Engineer: Which surface does the binder cover? The target is the AraC effector-binding domain-containing protein from Methanobacterium: MEIKFKNIKERQVAYIIATGRAHIPHIFGELMDYITKNNISTIEHYYCTFFNNTLDVDHEELHYEIGIPLTGDVPGEGRIQIKKIPGNQVVSTIHKGSYNQMNHVYHTLLEHSIKNGYIISGPATEIYIKGTPEVSRNEVSVEVRFPVIKK

The starting design is a 71-residue minibinder: MLTLESIKDEAVELLDEIYEAGDPDLLEEAREYLYEKLEELKKAGASEEDIKKGYKFVDEHIKIVKIWIQR

Structure prediction before any mutation:
């Protein structure tokens, strides 16, 4: 696992804040529809930021933000809002493999950050990076980030 | 009527059902079905831009469902 500390620039995002795991694919669909229907230029990939503990949270209590970075001055629509996220430092890794390994990925990022003199300063973000076009039934490609501050 | 919007709507409904069922093996069948719909739309004279948007919508949405079924 290659772990990086990097600085992320300020970015503008279209986003939805919601609760409950059951709604997540539908929410991504709403956001994707908004992007395509309005011909919005996007940067990078769709993400989910988890506001509560993702390791043991009940499916109905999961609280999150789903969004996508974009360019240009665009209005929100319905529950889709627009904001700027400030630049910050993160610890990051790209996980390619089974999602069953994700608890280990989170734990390793936290442990590595502490060992290197960092404090975790906010919630985890999963970035659903562009995979290869072939269908791999059990493999995912996800960047995981935690915001950090050097002690 | 077959339009980009009707295909996107059908994709959302189908993928919501697959997610609720929690069965990732259904995703390949869904992809094949939705791709067939996009090819039908292409033959009906839809623009290359709309077809590209349709494939991107389907591919990204399936990727998200695949990930979240495993979580």
């Amino acid at each position: 696992m290659e772990i990086k500390f990097k600085n992320i620039k300020e970015r503008q995002v279209a986003y939805i804040i919601a609760t409950g795991r059951a709604h997540i694919p539908h929410i991504f669909g709403e956001l994707m529809d908004y992007i395509t229907k309005n011909n919005i230029s996007t940067i990078e990939h769709y993400y989910c930021t988890f506001f509560n503990n993702t390791l043991d949270v009940d499916h109905e209590e999961l609280h999150y933000e789903i969004g996508i970075p974009l360019t240009g001055d665009v209005p929100g629509e319905g529950r889709i809002q627009i904001k700027k996220i400030p630049g910050n430092q993160v610890v990051s890794t790209i996980h390619k493999g089974s999602y069953n390994q994700m608890n280990h990925v989170y734990h390793t990022l936290l442990e590595h950050s502490i060992k290197n003199g960092y404090i975790i300063s906010g919630p985890a973000t999963e970035i659903y990076i562009k995979g290869t076009p072939e269908v791999s039934r059990n493999e995912v490609s996800v960047e995981v980030r935690f915001p950090v501050i050097k002690k | 009527m077959l339009t980009l919007e009707s295909i996107k709507d059908e994709a959302v409904e189908l993928l919501d059902e697959i997610y609720e069922a929690g069965d990732p093996d259904l995703l390949e069948e869904a992809r094949e079905y939705l791709y067939e719909k996009l090819e039908e739309l292409k033959k009906a004279g839809a623009s290359e831009e709309d077809i590209k948007k349709g494939y991107k919508f389907v591919d990204e949405h399936i990727k998200i469902v695949k990930i979240w079924i495993q979580r």

Analyst: Its first and third helices cover a target helix bearing Pro25, Phe28 and Met32, and its tip reaches an aromatic patch including the target's Phe50, Tyr99 and Tyr128. All structures and effects here are computed by a prediction model, with nothing measured in a lab. Each trial is compared with the template, the best design so far.

Engineer: What does R71Q do at the binder's tip?

Analyst: The predicted effect is negative. Arg71 forms a salt bridge with the target's Glu126, hydrogen-bonds to its Tyr99 and lies against its Phe50. Neutral glutamine only grazes the target's Arg21 and Tyr99.

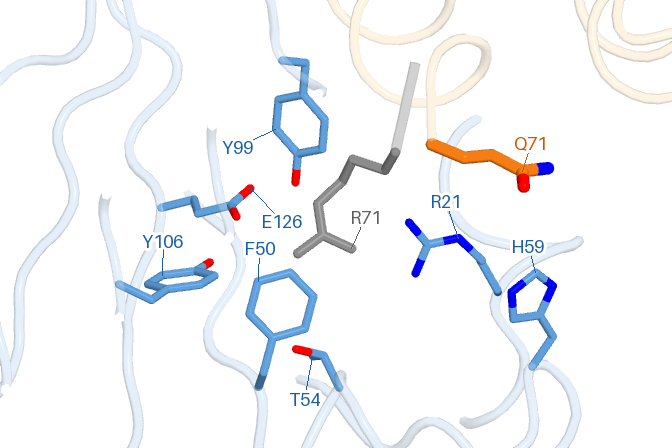
R71Q near the target's Phe50, Tyr99 and Glu126, with the old side chain gray, the new one orange and target residues blue. Each close-up shows one of several predicted models, with close polar atoms joined by dashes; some don't hold up in repeat predictions, and the text doesn't count them.

Engineer: And an acid there, R71D?

Analyst: Its predicted effect is negative. Aspartate pairs with the target's Arg21, which may have repelled the binder's arginine, but this apparently cannot replace the contacts with target Glu126 and Phe50.

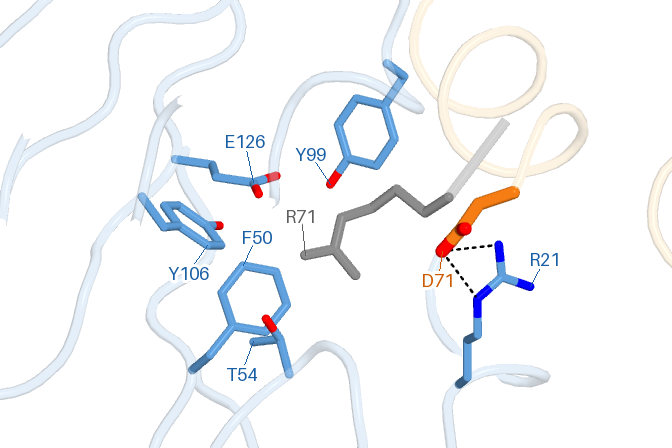
R71D with the target's Arg21, Phe50 and Glu126.

Engineer: What about R71L?

Analyst: The prediction is strongly negative. Leucine rests against the target's Arg21 and Tyr99, but can form neither a salt bridge nor side-chain hydrogen bonds. The binder's Tyr19, Trp68 and Gln70 also lose hydrogen bonds.

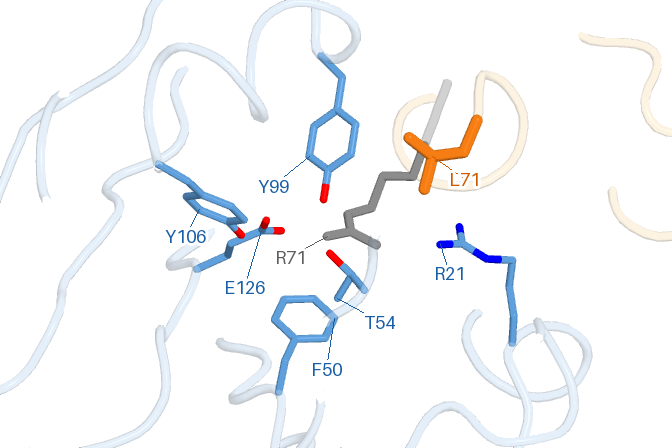
R71L with the target's Arg21, Tyr99 and Glu126.

Engineer: How does K63D fare, in the third helix?

Analyst: The predicted effect is positive, so this becomes the template. Lys63 hydrogen-bonded to the backbone of target Tyr128 and Ile129, whereas aspartate just brushes target Lys130. Lost contacts don't explain a gain, though removing positive charge near that lysine may help.

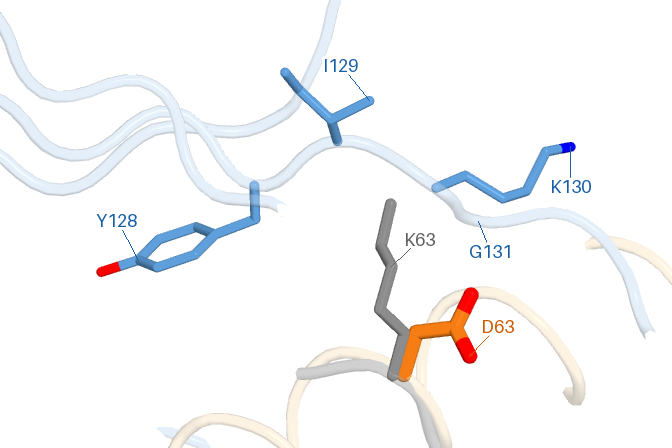
K63D beside the target's Tyr128, Ile129 and Lys130.

Engineer: What happens with I67V and R71L together?

Analyst: They have a negative predicted effect. Valine keeps isoleucine's contacts with target Tyr99, Tyr128 and Val140 and adds Val142. Leucine gives up the salt bridge to target Glu126, the likelier cost.

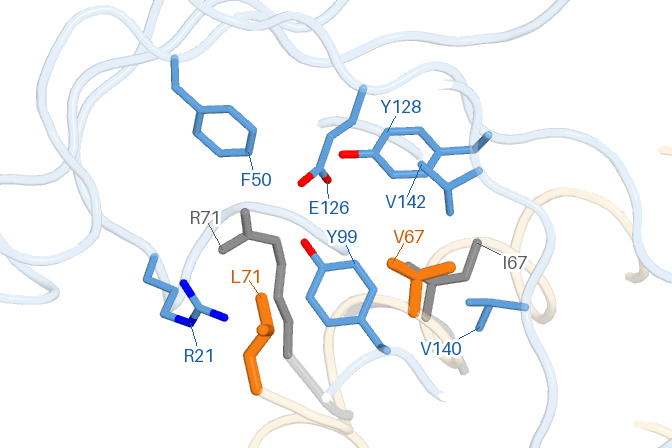
I67V and R71L with the target's Tyr99, Glu126 and Val140.

Engineer: And I64V with R71Y?

Analyst: The predicted effect is large and negative. The smaller valine keeps target Phe28 but loses Tyr128, while tyrosine at the tip loses target Phe50 and Glu126. Either edit could be responsible.

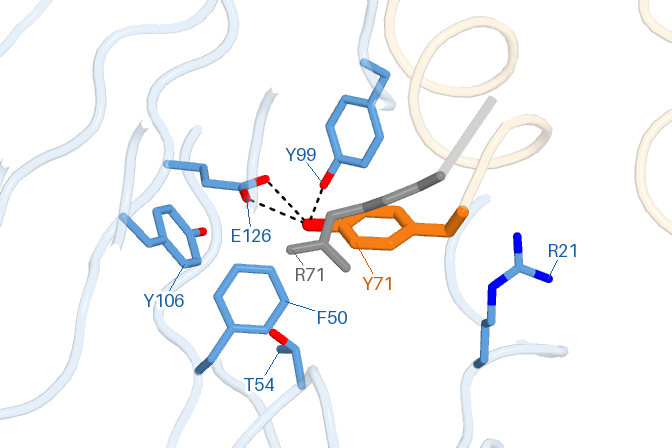
R71Y with the target's Phe50, Tyr99 and Glu126.

Engineer: What comes of E60L with R71E?

Analyst: A strongly negative predicted effect. Glu60 lay against target Met32, but the binder can no longer be placed reliably, so its new contacts are unknown. An acid near target Glu126 could be repelled, though the edits cannot be separated.

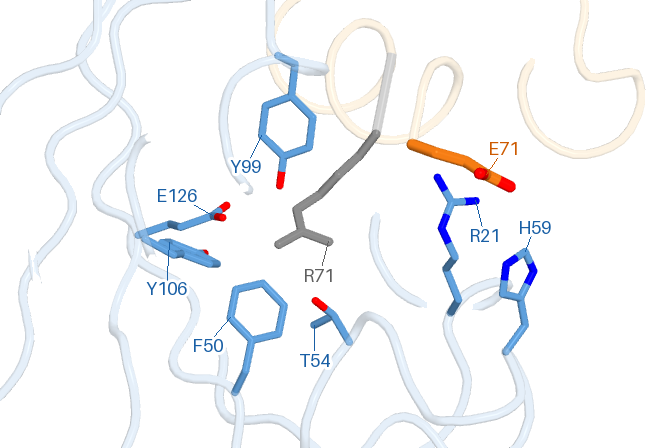
R71E with the target's Arg21, Phe50 and Glu126.

Engineer: What does I64E do?

Analyst: Its effect is predicted to be strongly negative. Isoleucine sits against the target's Phe28 and Tyr128. Glutamate leaves Tyr128, reaches target Met32 and Tyr46, and forms a salt bridge with target Lys130. Shielding a charge from water among greasy side chains probably costs more than that bridge returns.

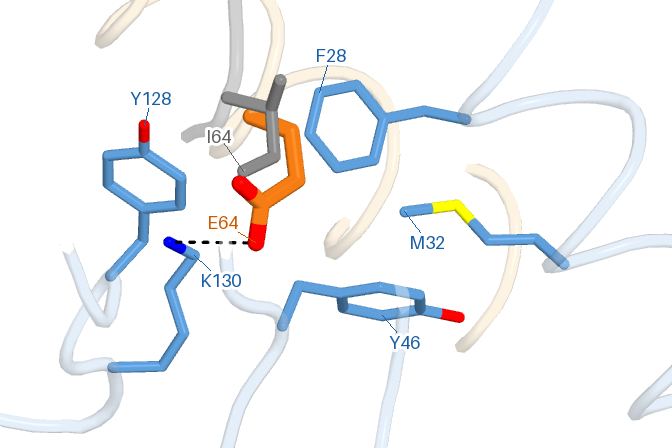
I64E among the target's Phe28, Met32, Tyr128 and Lys130.

Engineer: And R71L alone on this template?

Analyst: The prediction is negative. Leucine again forfeits the target's Phe50 and Glu126, so the earlier pairing with I67V needs no fault in valine to explain it.

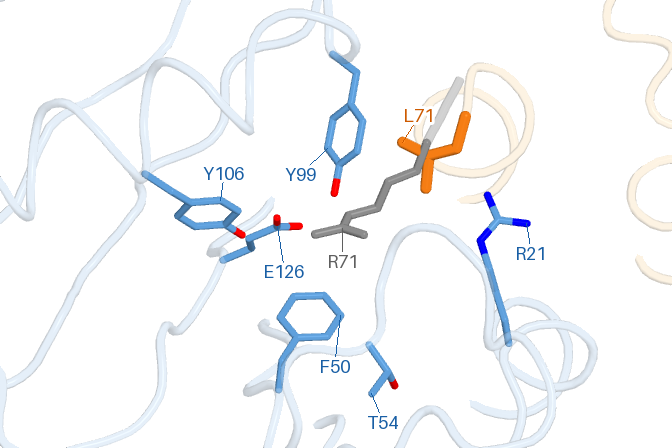
R71L near the target's Phe50, Tyr99 and Glu126.

Engineer: How about D63G with K66F?

Analyst: Together their predicted effect is positive, and both enter the template. Glycine, like aspartate, hardly meets target Lys130. Lys66 only skimmed the target's Asn138 and Glu139, while phenylalanine settles against Asn138 and Val140. The binder's Trp68 also gains target Phe28. The added nonpolar contact is a plausible cause, but neither edit is isolated.

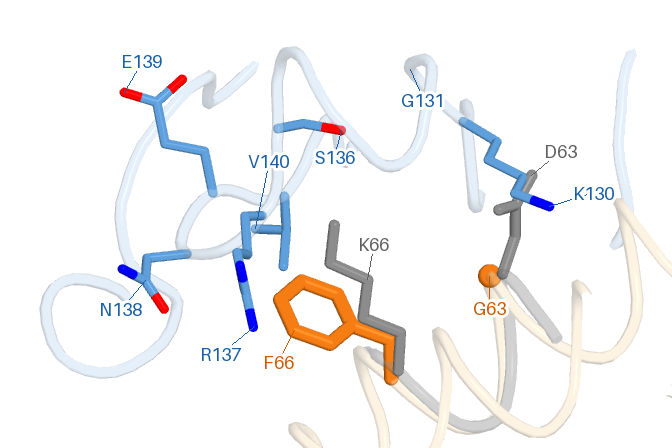
K66F and D63G with the target's Lys130, Asn138 and Val140.

Engineer: What does R71Q do in this background?

Analyst: It has a negative predicted effect. Glutamine touches target Tyr99 but loses the hydrogen bond to it, along with target Phe50 and Glu126. Polarity seems insufficient without arginine's reach and charge.

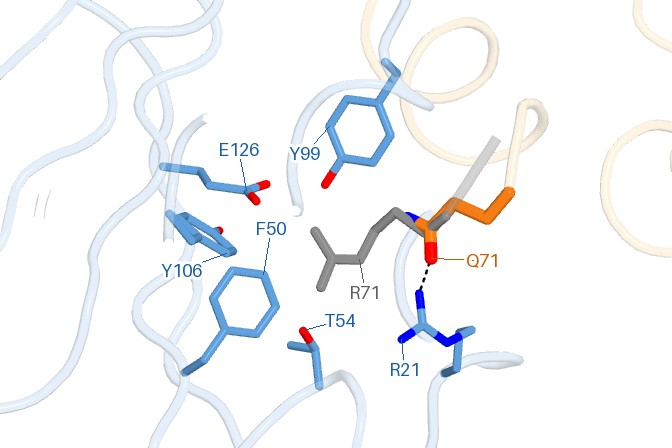
R71Q beside the target's Phe50, Tyr99 and Glu126.

Engineer: And H61L, facing the target's helix?

Analyst: The predicted effect is positive, and the edit joins the template. Both side chains contact the target's Pro25 and Met32. Histidine's hydrogen bond to the Pro25 backbone goes, but leucine probably suits these nonpolar neighbors better.

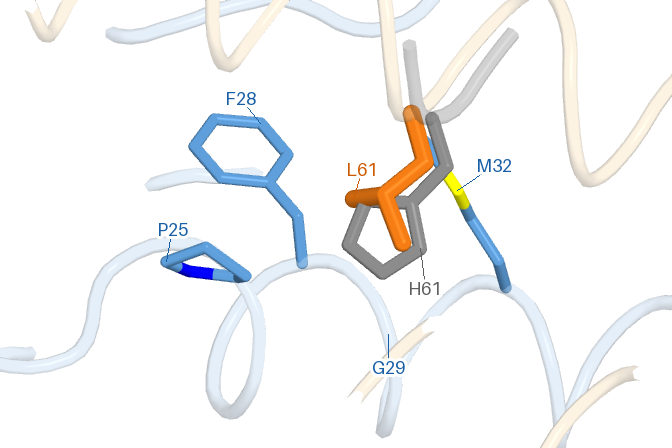
H61L with the target's Pro25, Phe28 and Met32.

Engineer: What about E60N?

Analyst: The predicted effect is neutral, so the template stands. Asparagine keeps glutamate's contact with target Tyr46 and adds Met32. The negative charge appears dispensable.

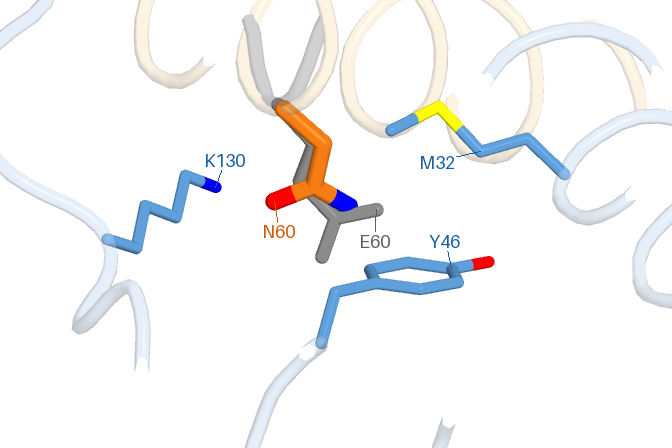
E60N near the target's Met32 and Tyr46.

Engineer: In the first helix, how do K8R and E20T fare together?

Analyst: The prediction is essentially unchanged, and neither is kept. Arginine preserves lysine's salt bridge to target Asp33 but touches target Thr36 without the hydrogen bond. Threonine loses glutamate's backbone hydrogen bond to target His23. Those bonds may matter little, or the edits may offset each other.

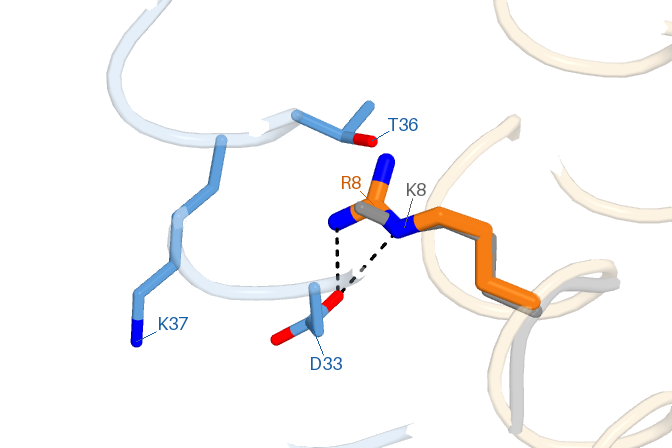
K8R with the target's Asp33 and Thr36.

Engineer: What does E49L change?

Analyst: Its predicted effect is negligible. Glutamate and leucine both scarcely reach target Asn39, so this position probably lies too far out to matter.

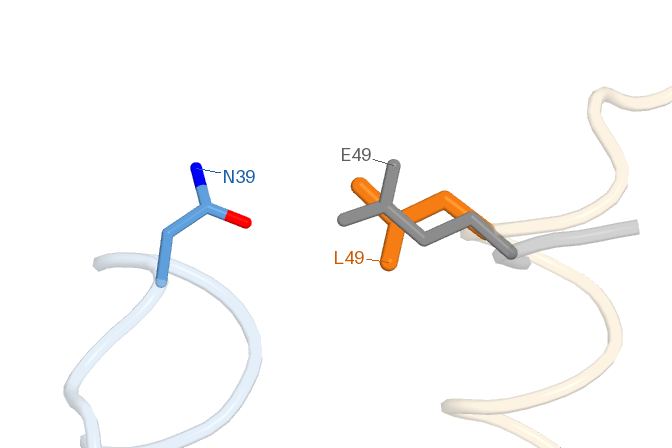
E49L near the target's Asn39.

Engineer: And D16W?

Analyst: It comes out neutral in the prediction. Tryptophan keeps the target's Pro25 and His26, and trades aspartate's hydrogen bond to target His23 for one to the backbone of Ala22. The binder's Glu20 also loses His23, so gains and losses may balance.

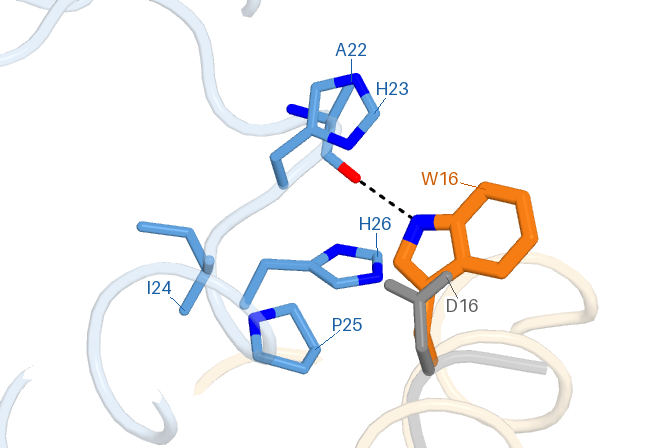
D16W with the target's Ala22, His23, Pro25 and His26.

Engineer: How does F66Y compare?

Analyst: The predicted effect is neutral. Tyrosine retains the target's Asn138 and Val140, reaches its Gly131 and Pro133, and hydrogen-bonds to Asn138. Such bonds may merely replace bonds to water, and phenylalanine stays.

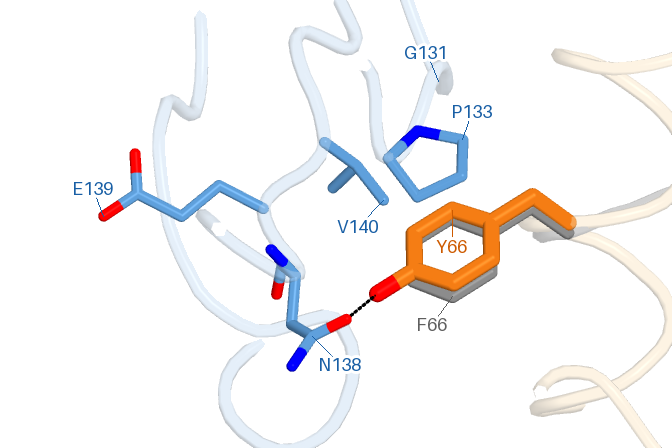
F66Y with the target's Pro133, Asn138 and Val140.

Engineer: What about L61V?

Analyst: The effect is predicted to be negative. Valine still meets target Pro25 and Met32, but the binder's Lys8, Tyr19 and Glu20 lose hydrogen bonds. Being shorter and less favorable in helices, it may seat the binder less well.

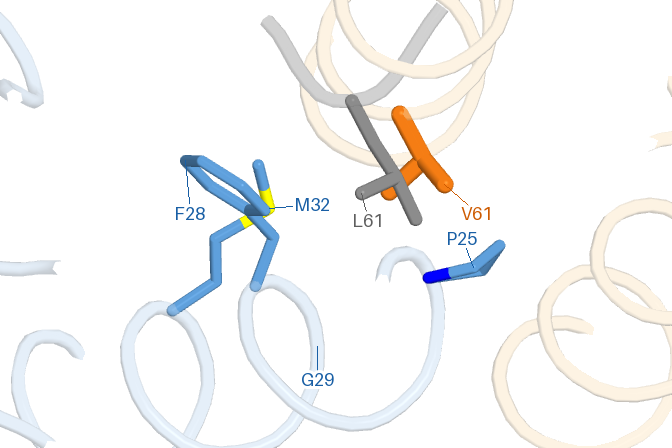
L61V with the target's Pro25 and Met32.

Engineer: And V65I?

Analyst: The predicted effect is neutral. Isoleucine keeps valine's contact with target Pro25 and adds Ile24, but the extra bulk brings no evident benefit.

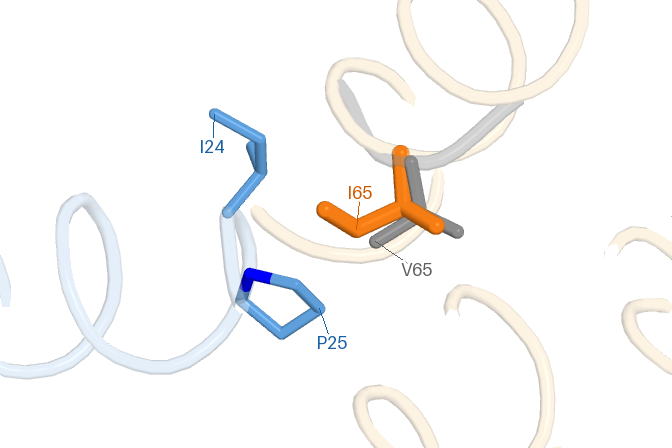
V65I beside the target's Ile24 and Pro25.

Engineer: Which design is best overall?

Analyst: The template carrying H61L, K66F and glycine in place of Lys63. Its modelled interface is confident, and it is predicted to be far better than the start: MLTLESIKDEAVELLDEIYEAGDPDLLEEAREYLYEKLEELKKAGASEEDIKKGYKFVDELIGIVFIWIQR

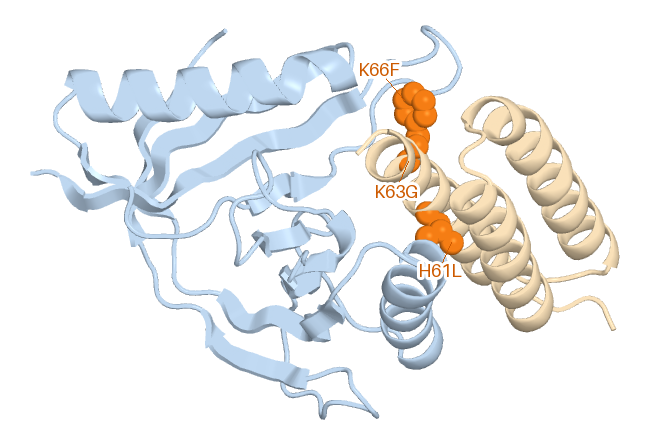
The final complex, with the target pale blue, the binder pale orange and side chains that differ from the start as orange spheres.

Engineer: So what does this target want from a binder?

Analyst: The predictions favor a largely nonpolar third helix ending in arginine. The binder's Arg71 pairs with target Glu126 and lies against Phe50, and every design replacing it fares worse. Ile64 suits the target's Phe28 and Tyr128, and leucine at 61 suits its Pro25 and Met32 better than histidine or valine. At 66, phenylalanine and tyrosine do about equally well beside target Val140. At 63, aspartate is preferred to lysine, and glycine is accepted alongside Phe66.

The binder's Trp68 sits among the target's Ile24, Phe28, Cys48 and Phe50 and hydrogen-bonds to Tyr128. It looks central but is never varied. Ile67 covers target Tyr99 and Val140, while binder positions 16, 49, 60 and 65 tolerate the single edits tried.

The predictions argue against losing Arg71, putting an acid at 64, or shortening Leu61 to valine. They also suggest that a new hydrogen bond or salt bridge is no gain in itself, especially where it displaces a good nonpolar fit.